# Three helices against an ORF6C domain: a residue-by-residue design walk

The target is an ORF6C domain-containing protein from *Paenibacillus ginsengarvi*, and the sequence shown may be just one domain of it. The binder is a 74-residue minibinder built from three helices. Every structure and every outcome below comes from computer prediction, so read them as reasonable guesses, not laboratory results.

Target sequence: MEMSEKQLAPMDRWDIMLRTSENMINKIQDHDLRLVSLEKRMDKVPADYRQIQNIHKCAVERVTALLGGYGTPRYKAEFRKTIARLWKDYKSLFGIVSYHDTPTGLYDQAISYIQHWNGPIEVVGEKVERIG

Starting binder sequence: MLSKKEKELIRKALAELISLAEELKKRGFSKDDIYTRSAPKIQRLKKKYAKENPNAKKVMRIVLKIFFDILAAS

This is the structural model for those sequences.
Amino acid sequence: MEMSEKQLAPMDRWDIMLRTSENMINKIQDHDLRLVSLEKRMDKVPADYRQIQNIHKCAVERVTALLGGYGTPRYKAEFRKTIARLWKDYKSLFGIVSYHDTPTGLYDQAISYIQHWNGPIEVVGEKVERIG
Amino acid sequence: MLSKKEKELIRKALAELISLAEELKKRGFSKDDIYTRSAPKIQRLKKKYAKENPNAKKVMRIVLKIFFDILAAS
Repeated sequence: MEMSEKQLAPMDRWDIMLRTSENMINKIQDHDLRLVSLEKRMDKVPADYRQIQNIHKCAVERVTALLGGYGTPRYKAEFRKTIARLWKDYKSLFGIVSYHDTPTGLYDQAISYIQHWNGPIEVVGEKVERIG
Repeated sequence: MLSKKEKELIRKALAELISLAEELKKRGFSKDDIYTRSAPKIQRLKKKYAKENPNAKKVMRIVLKIFFDILAAS
């Protein structure tokens, strides 16, 4: 709603976000056969060996940073449960039973999700603001 | 081929997620918090659409790809 943007928020970023999402949806409609083929390939083609290694590395690095760094008391006390929760949230979000099943077409989105993961979803909503 | 119904579901899901992200940003939440707090909404949409549409997995993967691309660019 371009008229609403002028009334509520003159920020160009939200304008760009809405226009970008509509443009992407319209491109999907215009190239439906290509998109269906790409989505089918993304579903059936898992991330390759290097991508899976990088996903795992990214998760370990993210959790380590959230807990104050390797070797800290919080890291030692909480790393195993925190990384297990990241994988639980990750698998639920992407609808897979193992991170090894991540579709290659969602690799960039997977990395972005991990790099911004801020702790267990239920708990993070209240604790992340105070920690962060 | 995306049907008119599937396109409408994608638009509706993106509108809900973008609205949530905008509200969180106005309240001062970080980008990390927006990703984290958007995930439960995505899960609810996945479950809702699975009951309503046989192509719900396809719809939600497109929604995820577009929404996270929007967040990454912001």

In the starting model, the binder's helix 1 lies along a target helix, with I10, R11 and L14 all against the target's I25. Helix 2 crosses a mixed patch: Y35 touches the target's S112, Y113 and H116, while D32 pairs with R62. Helix 3 reaches an oily spot around the target's L93, where L64 and F68 pack, and also a loop containing G105. The site therefore mixes greasy surface, charged side chains and exposed backbone.

Each variant below changes one or two binder residues in the best design so far, which we call the template. A swap is carried forward only if its variant is predicted to beat that template.

## K65D + D69Y

Both positions are on helix 3. In the template, K65's side chain hydrogen-bonds to the backbone of the target's G105 and packs against Q109. D69 hydrogen-bonds to that same Q109. The first swap turns a long, positive side chain into a short, negative one; the second trades a small acid for a large aromatic ring.

The modelled interface deteriorates sharply, and the template stays. The prediction no longer settles on a dependable placement for the binder, so there are no new contacts worth reading. Reversing the charge at 65 may be to blame, but with two swaps made together this variant can't say which one did the harm.

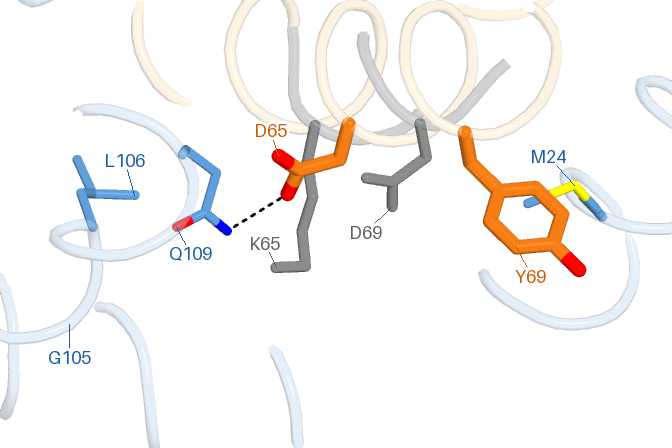
Close-up of K65D + D69Y beside the target's G105, L106 and Q109, with the old side chains in gray, the new ones in orange and the target's residues in blue. Throughout, dashed lines are the polar contacts of just the one model drawn; the text counts only contacts that most of the models share.

## K65E

Here position 65 changes alone. The lysine again starts with its hydrogen bond to the backbone of G105 and its packing on Q109. Glutamate is closer to lysine in length than aspartate is, but it still carries the opposite charge.

This variant is also predicted to weaken binding by a large margin, and again the model finds no placement it can trust. The template is unchanged. Since a longer acid fares no better, the likely problem is the negative charge where a positive one had been, more than a lack of reach.

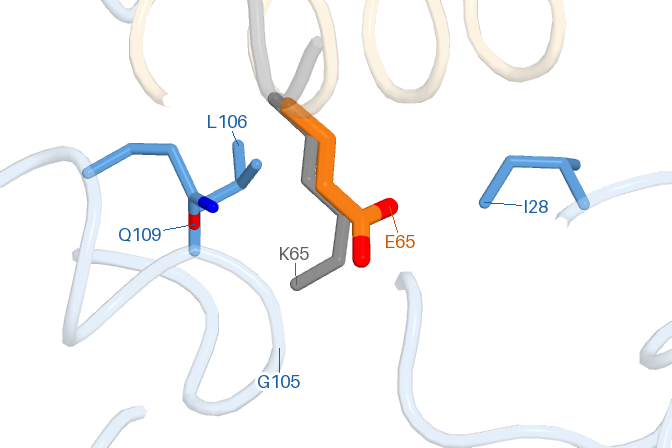
Close-up of K65E beside the target's I28, G105, L106 and Q109.

## R61K + I70V

R61, on helix 3, packs on the target's D43 and forms a salt bridge with it. Further along the same helix, I70 packs on M17 and S21. Both swaps are conservative: one positive residue for another, and one branched greasy residue for a slightly smaller one.

The variant is predicted to weaken binding, so neither swap is kept. Yet K61 keeps the salt bridge to D43 and adds packing on L106, while V70 still touches M17 and S21. Elsewhere, the binder's I34 and L71 even gain contact with the target's W14. The contacts don't explain the loss, and the pair can't be separated.

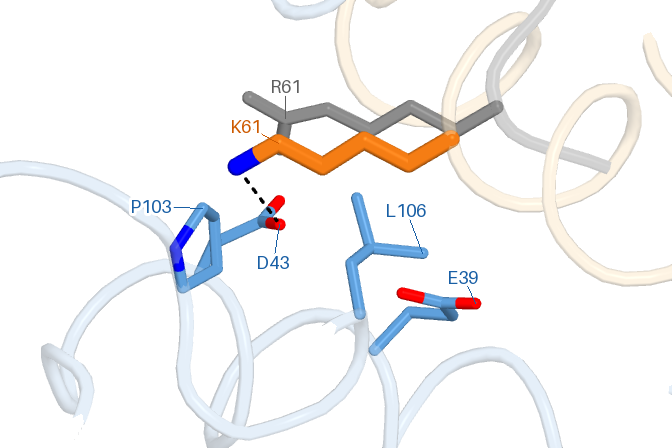
Close-up of R61K beside the target's E39, D43, P103 and L106.

## T36S

T36 sits on helix 2, where its side chain hydrogen-bonds to the backbone of the target's N118 and packs on V124. Serine keeps the hydroxyl group but drops a methyl.

The modelled interface stays about level, which isn't enough to replace the template. S36 makes only marginal contact with N118, and the binder's E22, on helix 1, loses its packing on the target's W14. Threonine's contacts here probably contribute little to the prediction.

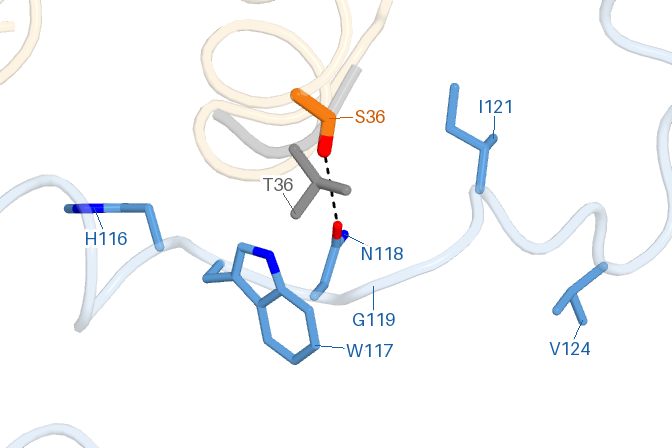
Close-up of T36S beside the target's H116, W117, N118, I121 and V124.

## R61W

Position 61 returns, again starting from an arginine that packs on and salt-bridges the target's D43. This time the charge goes altogether, replaced by the largest aromatic side chain.

The modelled interface improves, and R61W becomes part of the template. W61 packs on the target's M42, D43, P103 and L106, and its side chain hydrogen-bonds to the backbone of F94. Nearby, K57 gains a hydrogen bond to the backbone of G95. A plausible reading is that a broad, greasy ring suits the surface formed by M42, P103 and L106 better than a charged chain does, even at the cost of the salt bridge.

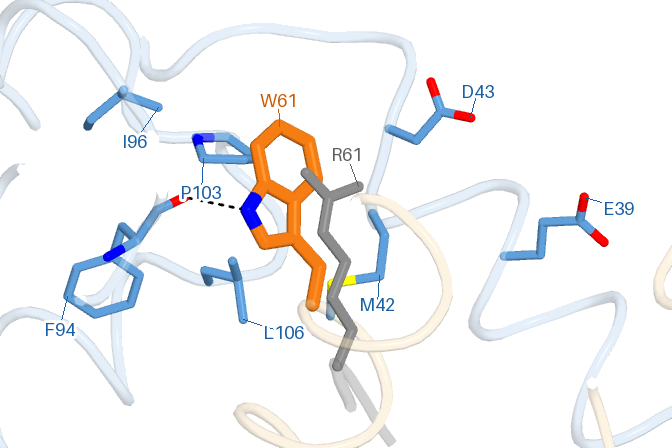
Close-up of R61W beside the target's M42, D43, F94, P103 and L106.

## Y35M + K58Y

Y35, in helix 2, packs on the target's S112, Y113 and H116. K58, in helix 3, packs on E39 and forms a salt bridge with it. The variant replaces the tyrosine with a flexible greasy chain and the lysine with an aromatic ring.

It is predicted to weaken binding, and the template stands. M35 holds on to S112 and Y113 but loses H116, while Y58 gives up E39 and packs on the target's K44 instead. The binder's K31 also loses H116, and D32 loses both its salt bridge with R62 and its packing on N118. New contacts from M1 (a backbone hydrogen bond to E39) and R11 (packing on Q29) don't make up for this. Losing the aromatic ring at 35 may matter, but so may losing the positive charge at 58.

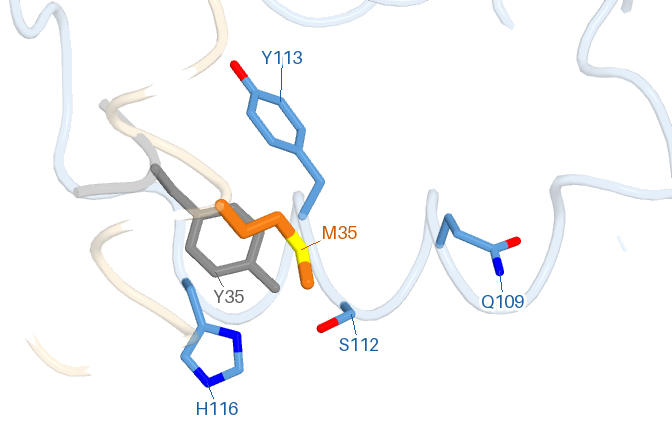
Close-up of Y35M beside the target's Q109, S112, Y113 and H116.

## A15D + Q43V

A15, on helix 1, has no steady contact with the target. Q43, on helix 2, hydrogen-bonds to S92, both to its side chain and to its backbone. One swap adds a negative charge; the other exchanges a polar side chain for a compact greasy one.

The modelled interface improves, and both swaps join the template. D15 only grazes the target's I25, and V43 packs on S92 in place of the hydrogen bonds. Farther away, K25 gains a salt bridge with the target's D12 and D33 gains one with R130, though A39 and P40 lose their packing on I121. The contacts give no clear reason for the gain, and neither swap can claim it alone.

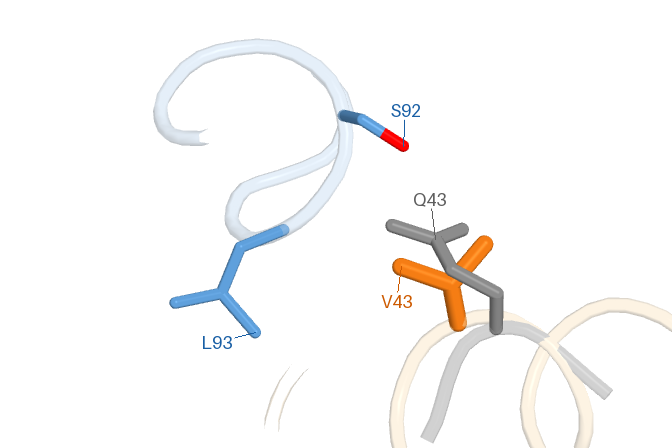
Close-up of Q43V beside the target's S92 and L93.

## I62V

I62, on helix 3, packs on the target's E39 and M42. Valine is just as greasy but one carbon smaller.

The prediction barely moves, so the isoleucine remains. V62 has no steady contact with the target, and I66 loses its packing on L38. In partial exchange, P40 packs on I121 and W61 touches D43 again. The small trim seems to cost little, which suggests that position 62 plays a supporting role.

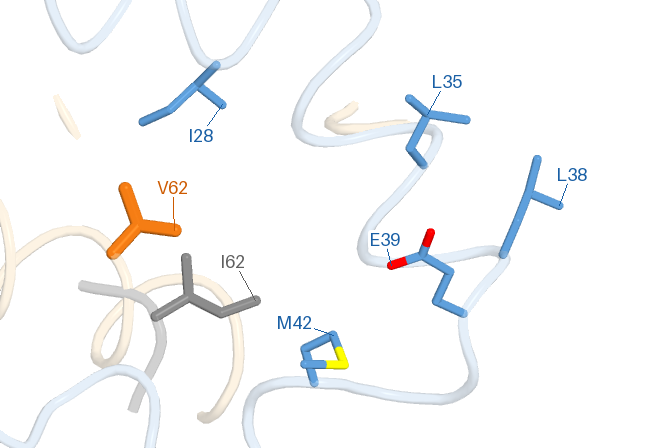
Close-up of I62V beside the target's I28, L35, L38, E39 and M42.

## L64M + F68H

These helix 3 residues both press into the oily spot. L64 packs on the target's L93, F94 and Q109, and F68 on L93, Q109 and Y113. The first swap stays greasy, while the second puts a smaller, more polar ring in place of phenylalanine.

The variant is predicted to weaken binding, and the template is kept. M64 still packs on L93 and F94. H68 hydrogen-bonds to Q109 and S112 and packs around them and D108, but it leaves L93 and Y113. On helix 2, D32 loses its salt bridge with R62. Swapping greasy contact for polar contact at 68 is a likely cause, though L64M may share the blame.

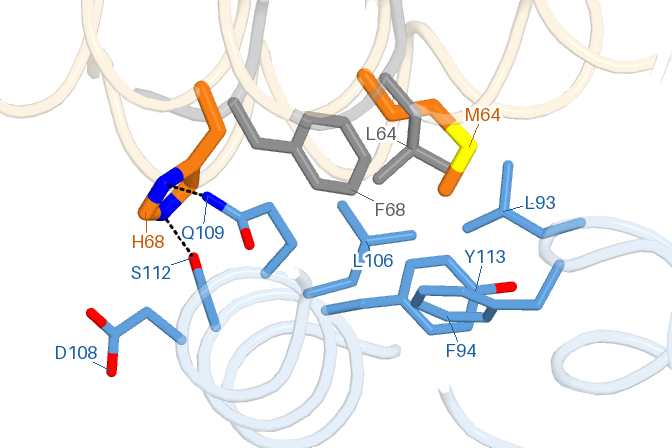
Close-up of L64M + F68H beside the target's L93, F94, Q109, S112 and Y113.

## D32E

D32, on helix 2, forms a salt bridge with the target's R62, hydrogen-bonds to H116 and packs on H116 and N118. Glutamate keeps the charge and lengthens the chain by one carbon.

Binding is predicted to weaken, and the aspartate stays. E32 still packs on H116 and N118, but both the salt bridge and the hydrogen bond are gone. The neighbouring D33 also loses its hydrogen bond to N118. With the charge unchanged, the extra length is the likely culprit.

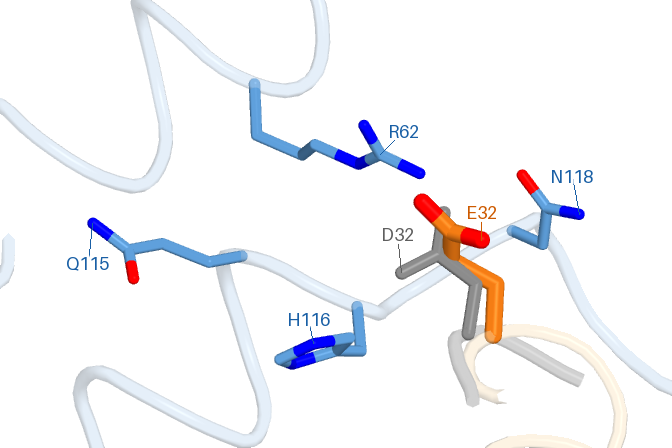
Close-up of D32E beside the target's R62, Q115, H116 and N118.

## M1N + R37F

M1, at the binder's loose start, only brushes the target's E39. R37, on helix 2, packs on V128. The swaps make the first residue polar and turn a charged side chain into a greasy aromatic one.

The modelled interface deteriorates sharply, and neither swap is adopted. The binder now sits differently on the target, with F37 packed against L93, F94, Q109 and Y113, part of the surface that L64 and F68 cover in the template. A new greasy ring may favor this alternative placement, but M1N changed at the same time.

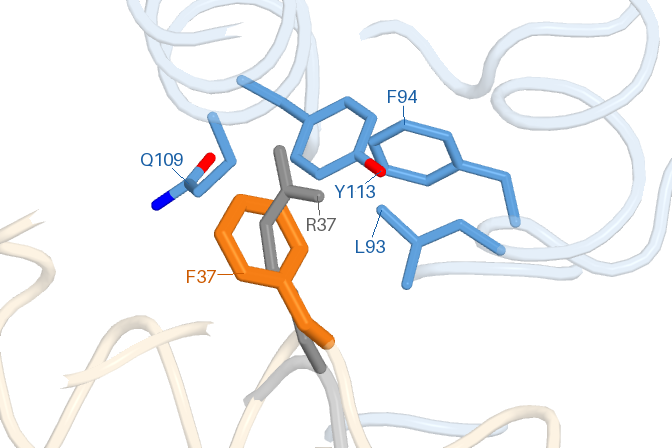
Close-up of R37F beside the target's L93, F94, Q109 and Y113, with the old binder laid onto the new pose.

## Y35L

Now Y35 changes alone. In the template it packs on the target's S112, Y113 and H116. Leucine is greasy but smaller, with neither ring nor hydroxyl.

This variant is predicted to weaken binding by a wide margin, so tyrosine holds its place. L35 reaches only Y113. K31 loses H116, and D32 again loses R62 and N118, while T36 picks up some packing on H116. The smaller side chain probably leaves too much of this patch uncovered.

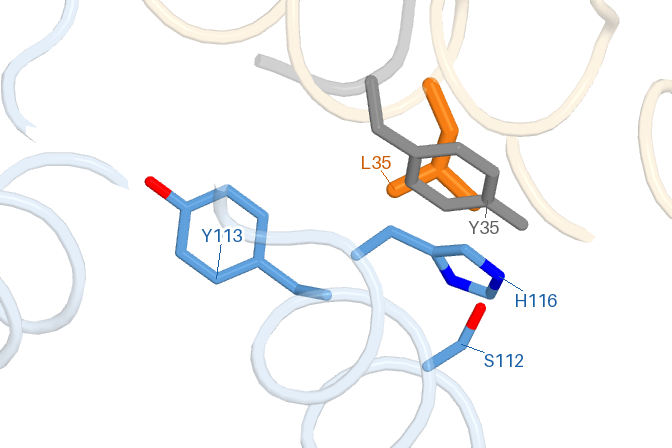
Close-up of Y35L beside the target's S112, Y113 and H116.

## K7A

K7 lies near the start of helix 1, packing on the target's I28 and L35 and forming a salt bridge with the target's own D32. Alanine removes almost the whole side chain.

The outcome is roughly a tie, and the template keeps its lysine. A7 hardly meets Q29, and the binder's D33 loses its salt bridge with R130. On this evidence, the lysine's contacts are probably worth little to the prediction.

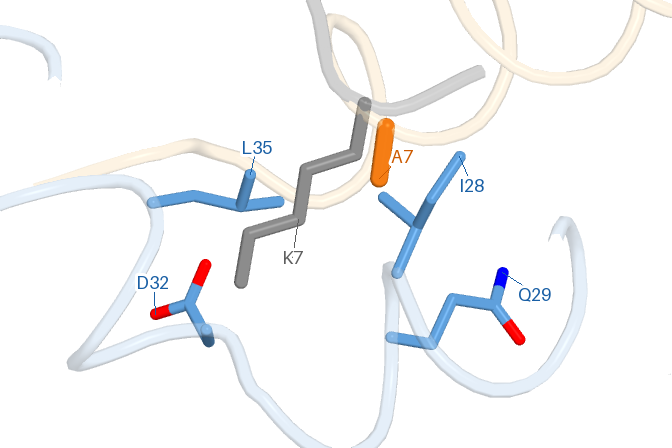
Close-up of K7A beside the target's I28, Q29, D32 and L35.

## K46R + K58Q

K46, on helix 2, hydrogen-bonds through its side chain to the backbone of the target's S92. K58, on helix 3, packs on E39 and forms a salt bridge with it. One swap keeps the positive charge; the other removes it.

The modelled interface improves, and the template takes on both swaps. R46 hydrogen-bonds to the backbone of both S92 and L93, while Q58 barely meets E39. Arginine's larger polar group may help it serve two backbone positions, but the pair was never split, so the credit remains shared.

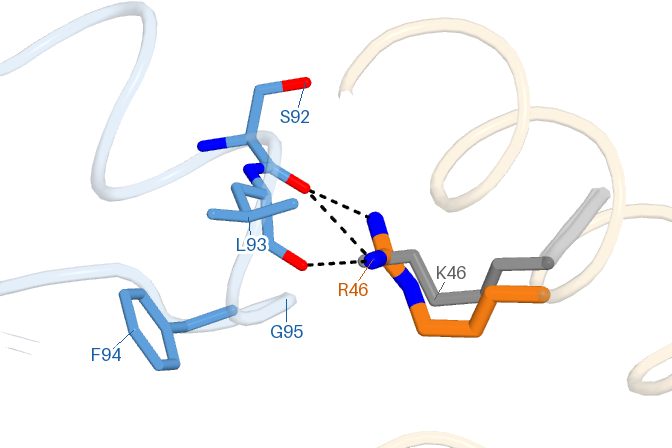
Close-up of K46R beside the target's S92, L93, F94 and G95.

## K26R + D32S

K26, on helix 1, makes only slight contact with the target's M17. D32 has its salt bridge with R62 and packs on H116 and N118. The first swap preserves charge; the second removes it and shortens the side chain.

The prediction is nearly unchanged, and the template stays put. R26 finds no steady contact, and S32 keeps only H116. K7 gains a salt bridge with the target's D32. Losing the R62 pairing is apparently tolerable here, though K26R could be masking a small cost.

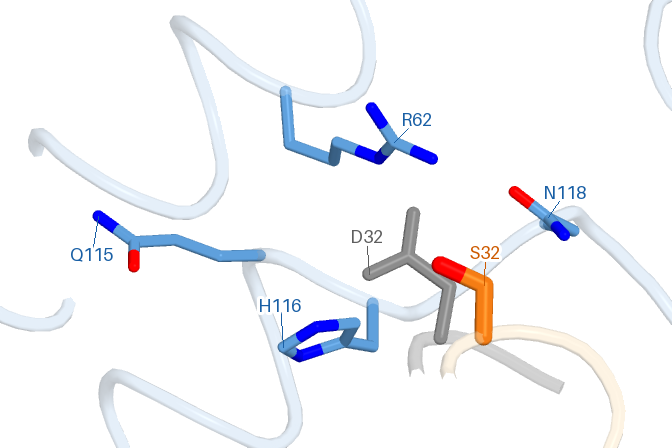
Close-up of D32S beside the target's R62, Q115, H116 and N118.

## P40R + I42Y

Both residues are on helix 2: P40 packs on the target's I121, and I42 on L93. The variant brings in a long charged chain and a larger aromatic one.

Predicted binding is about equal, so the template is retained. R40 still packs on I121 and Y42 on L93, while R46 loses its hydrogen bond to the backbone of L93. Keeping the same main contacts may be why so little changes.

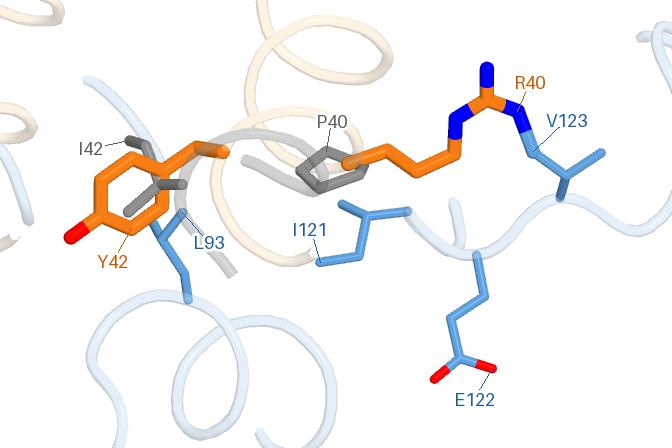
Close-up of P40R + I42Y beside the target's L93, I121, E122 and V123.

## The best design

The overall best is the template carrying A15D, Q43V, K46R, K58Q and R61W. It is predicted to bind far more strongly than the starting design, with a confidently modelled interface.

Final binder sequence: MLSKKEKELIRKALDELISLAEELKKRGFSKDDIYTRSAPKIVRLRKKYAKENPNAKQVMWIVLKIFFDILAAS

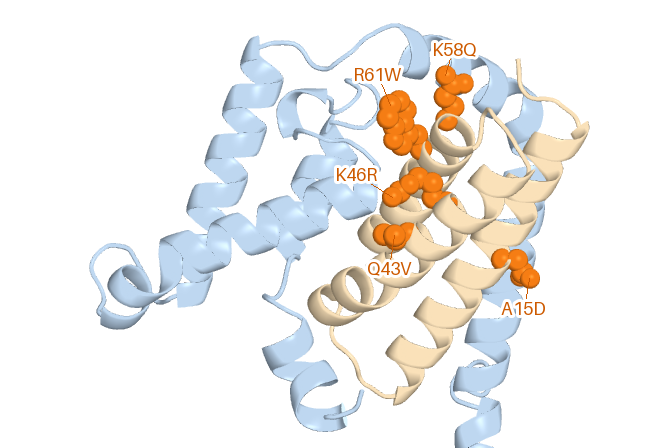
The whole final complex, with the target in pale blue, the binder in pale orange and the side chains that differ from the start as orange spheres.

## What this target wants from a binder

The predictions favor a positive side chain at binder position 65, beside the target's G105 and Q109. Lysine works there, and both acids tried cost a great deal, one of them as a lone swap. At 61, they favor a large aromatic: tryptophan covers M42, P103 and L106 and beats arginine on its own, while lysine did worse in a pair.

Position 35 calls for tyrosine against S112, Y113 and H116. Leucine alone is much worse, and methionine also lost ground, though alongside K58Y. Around L93, leucine at 64 and phenylalanine at 68 are the safer choices, since the one variant that changed them did so together and fell behind.

Arginine at 46, facing the backbone of S92 and L93, and valine at 43 both belong to improved pairs, so each is promising but unproven alone. At 32, aspartate is preferred to the longer glutamate, yet serine's near-tie, in a pair, suggests that the salt bridge to R62 isn't essential. Positions 7, 36 and 62 tolerate trimming, which leaves them open to other needs.

What to avoid, then, is negative charge at 65, a smaller greasy residue at 35 and, more tentatively, a new greasy aromatic at 37, where the binder shifted to another placement.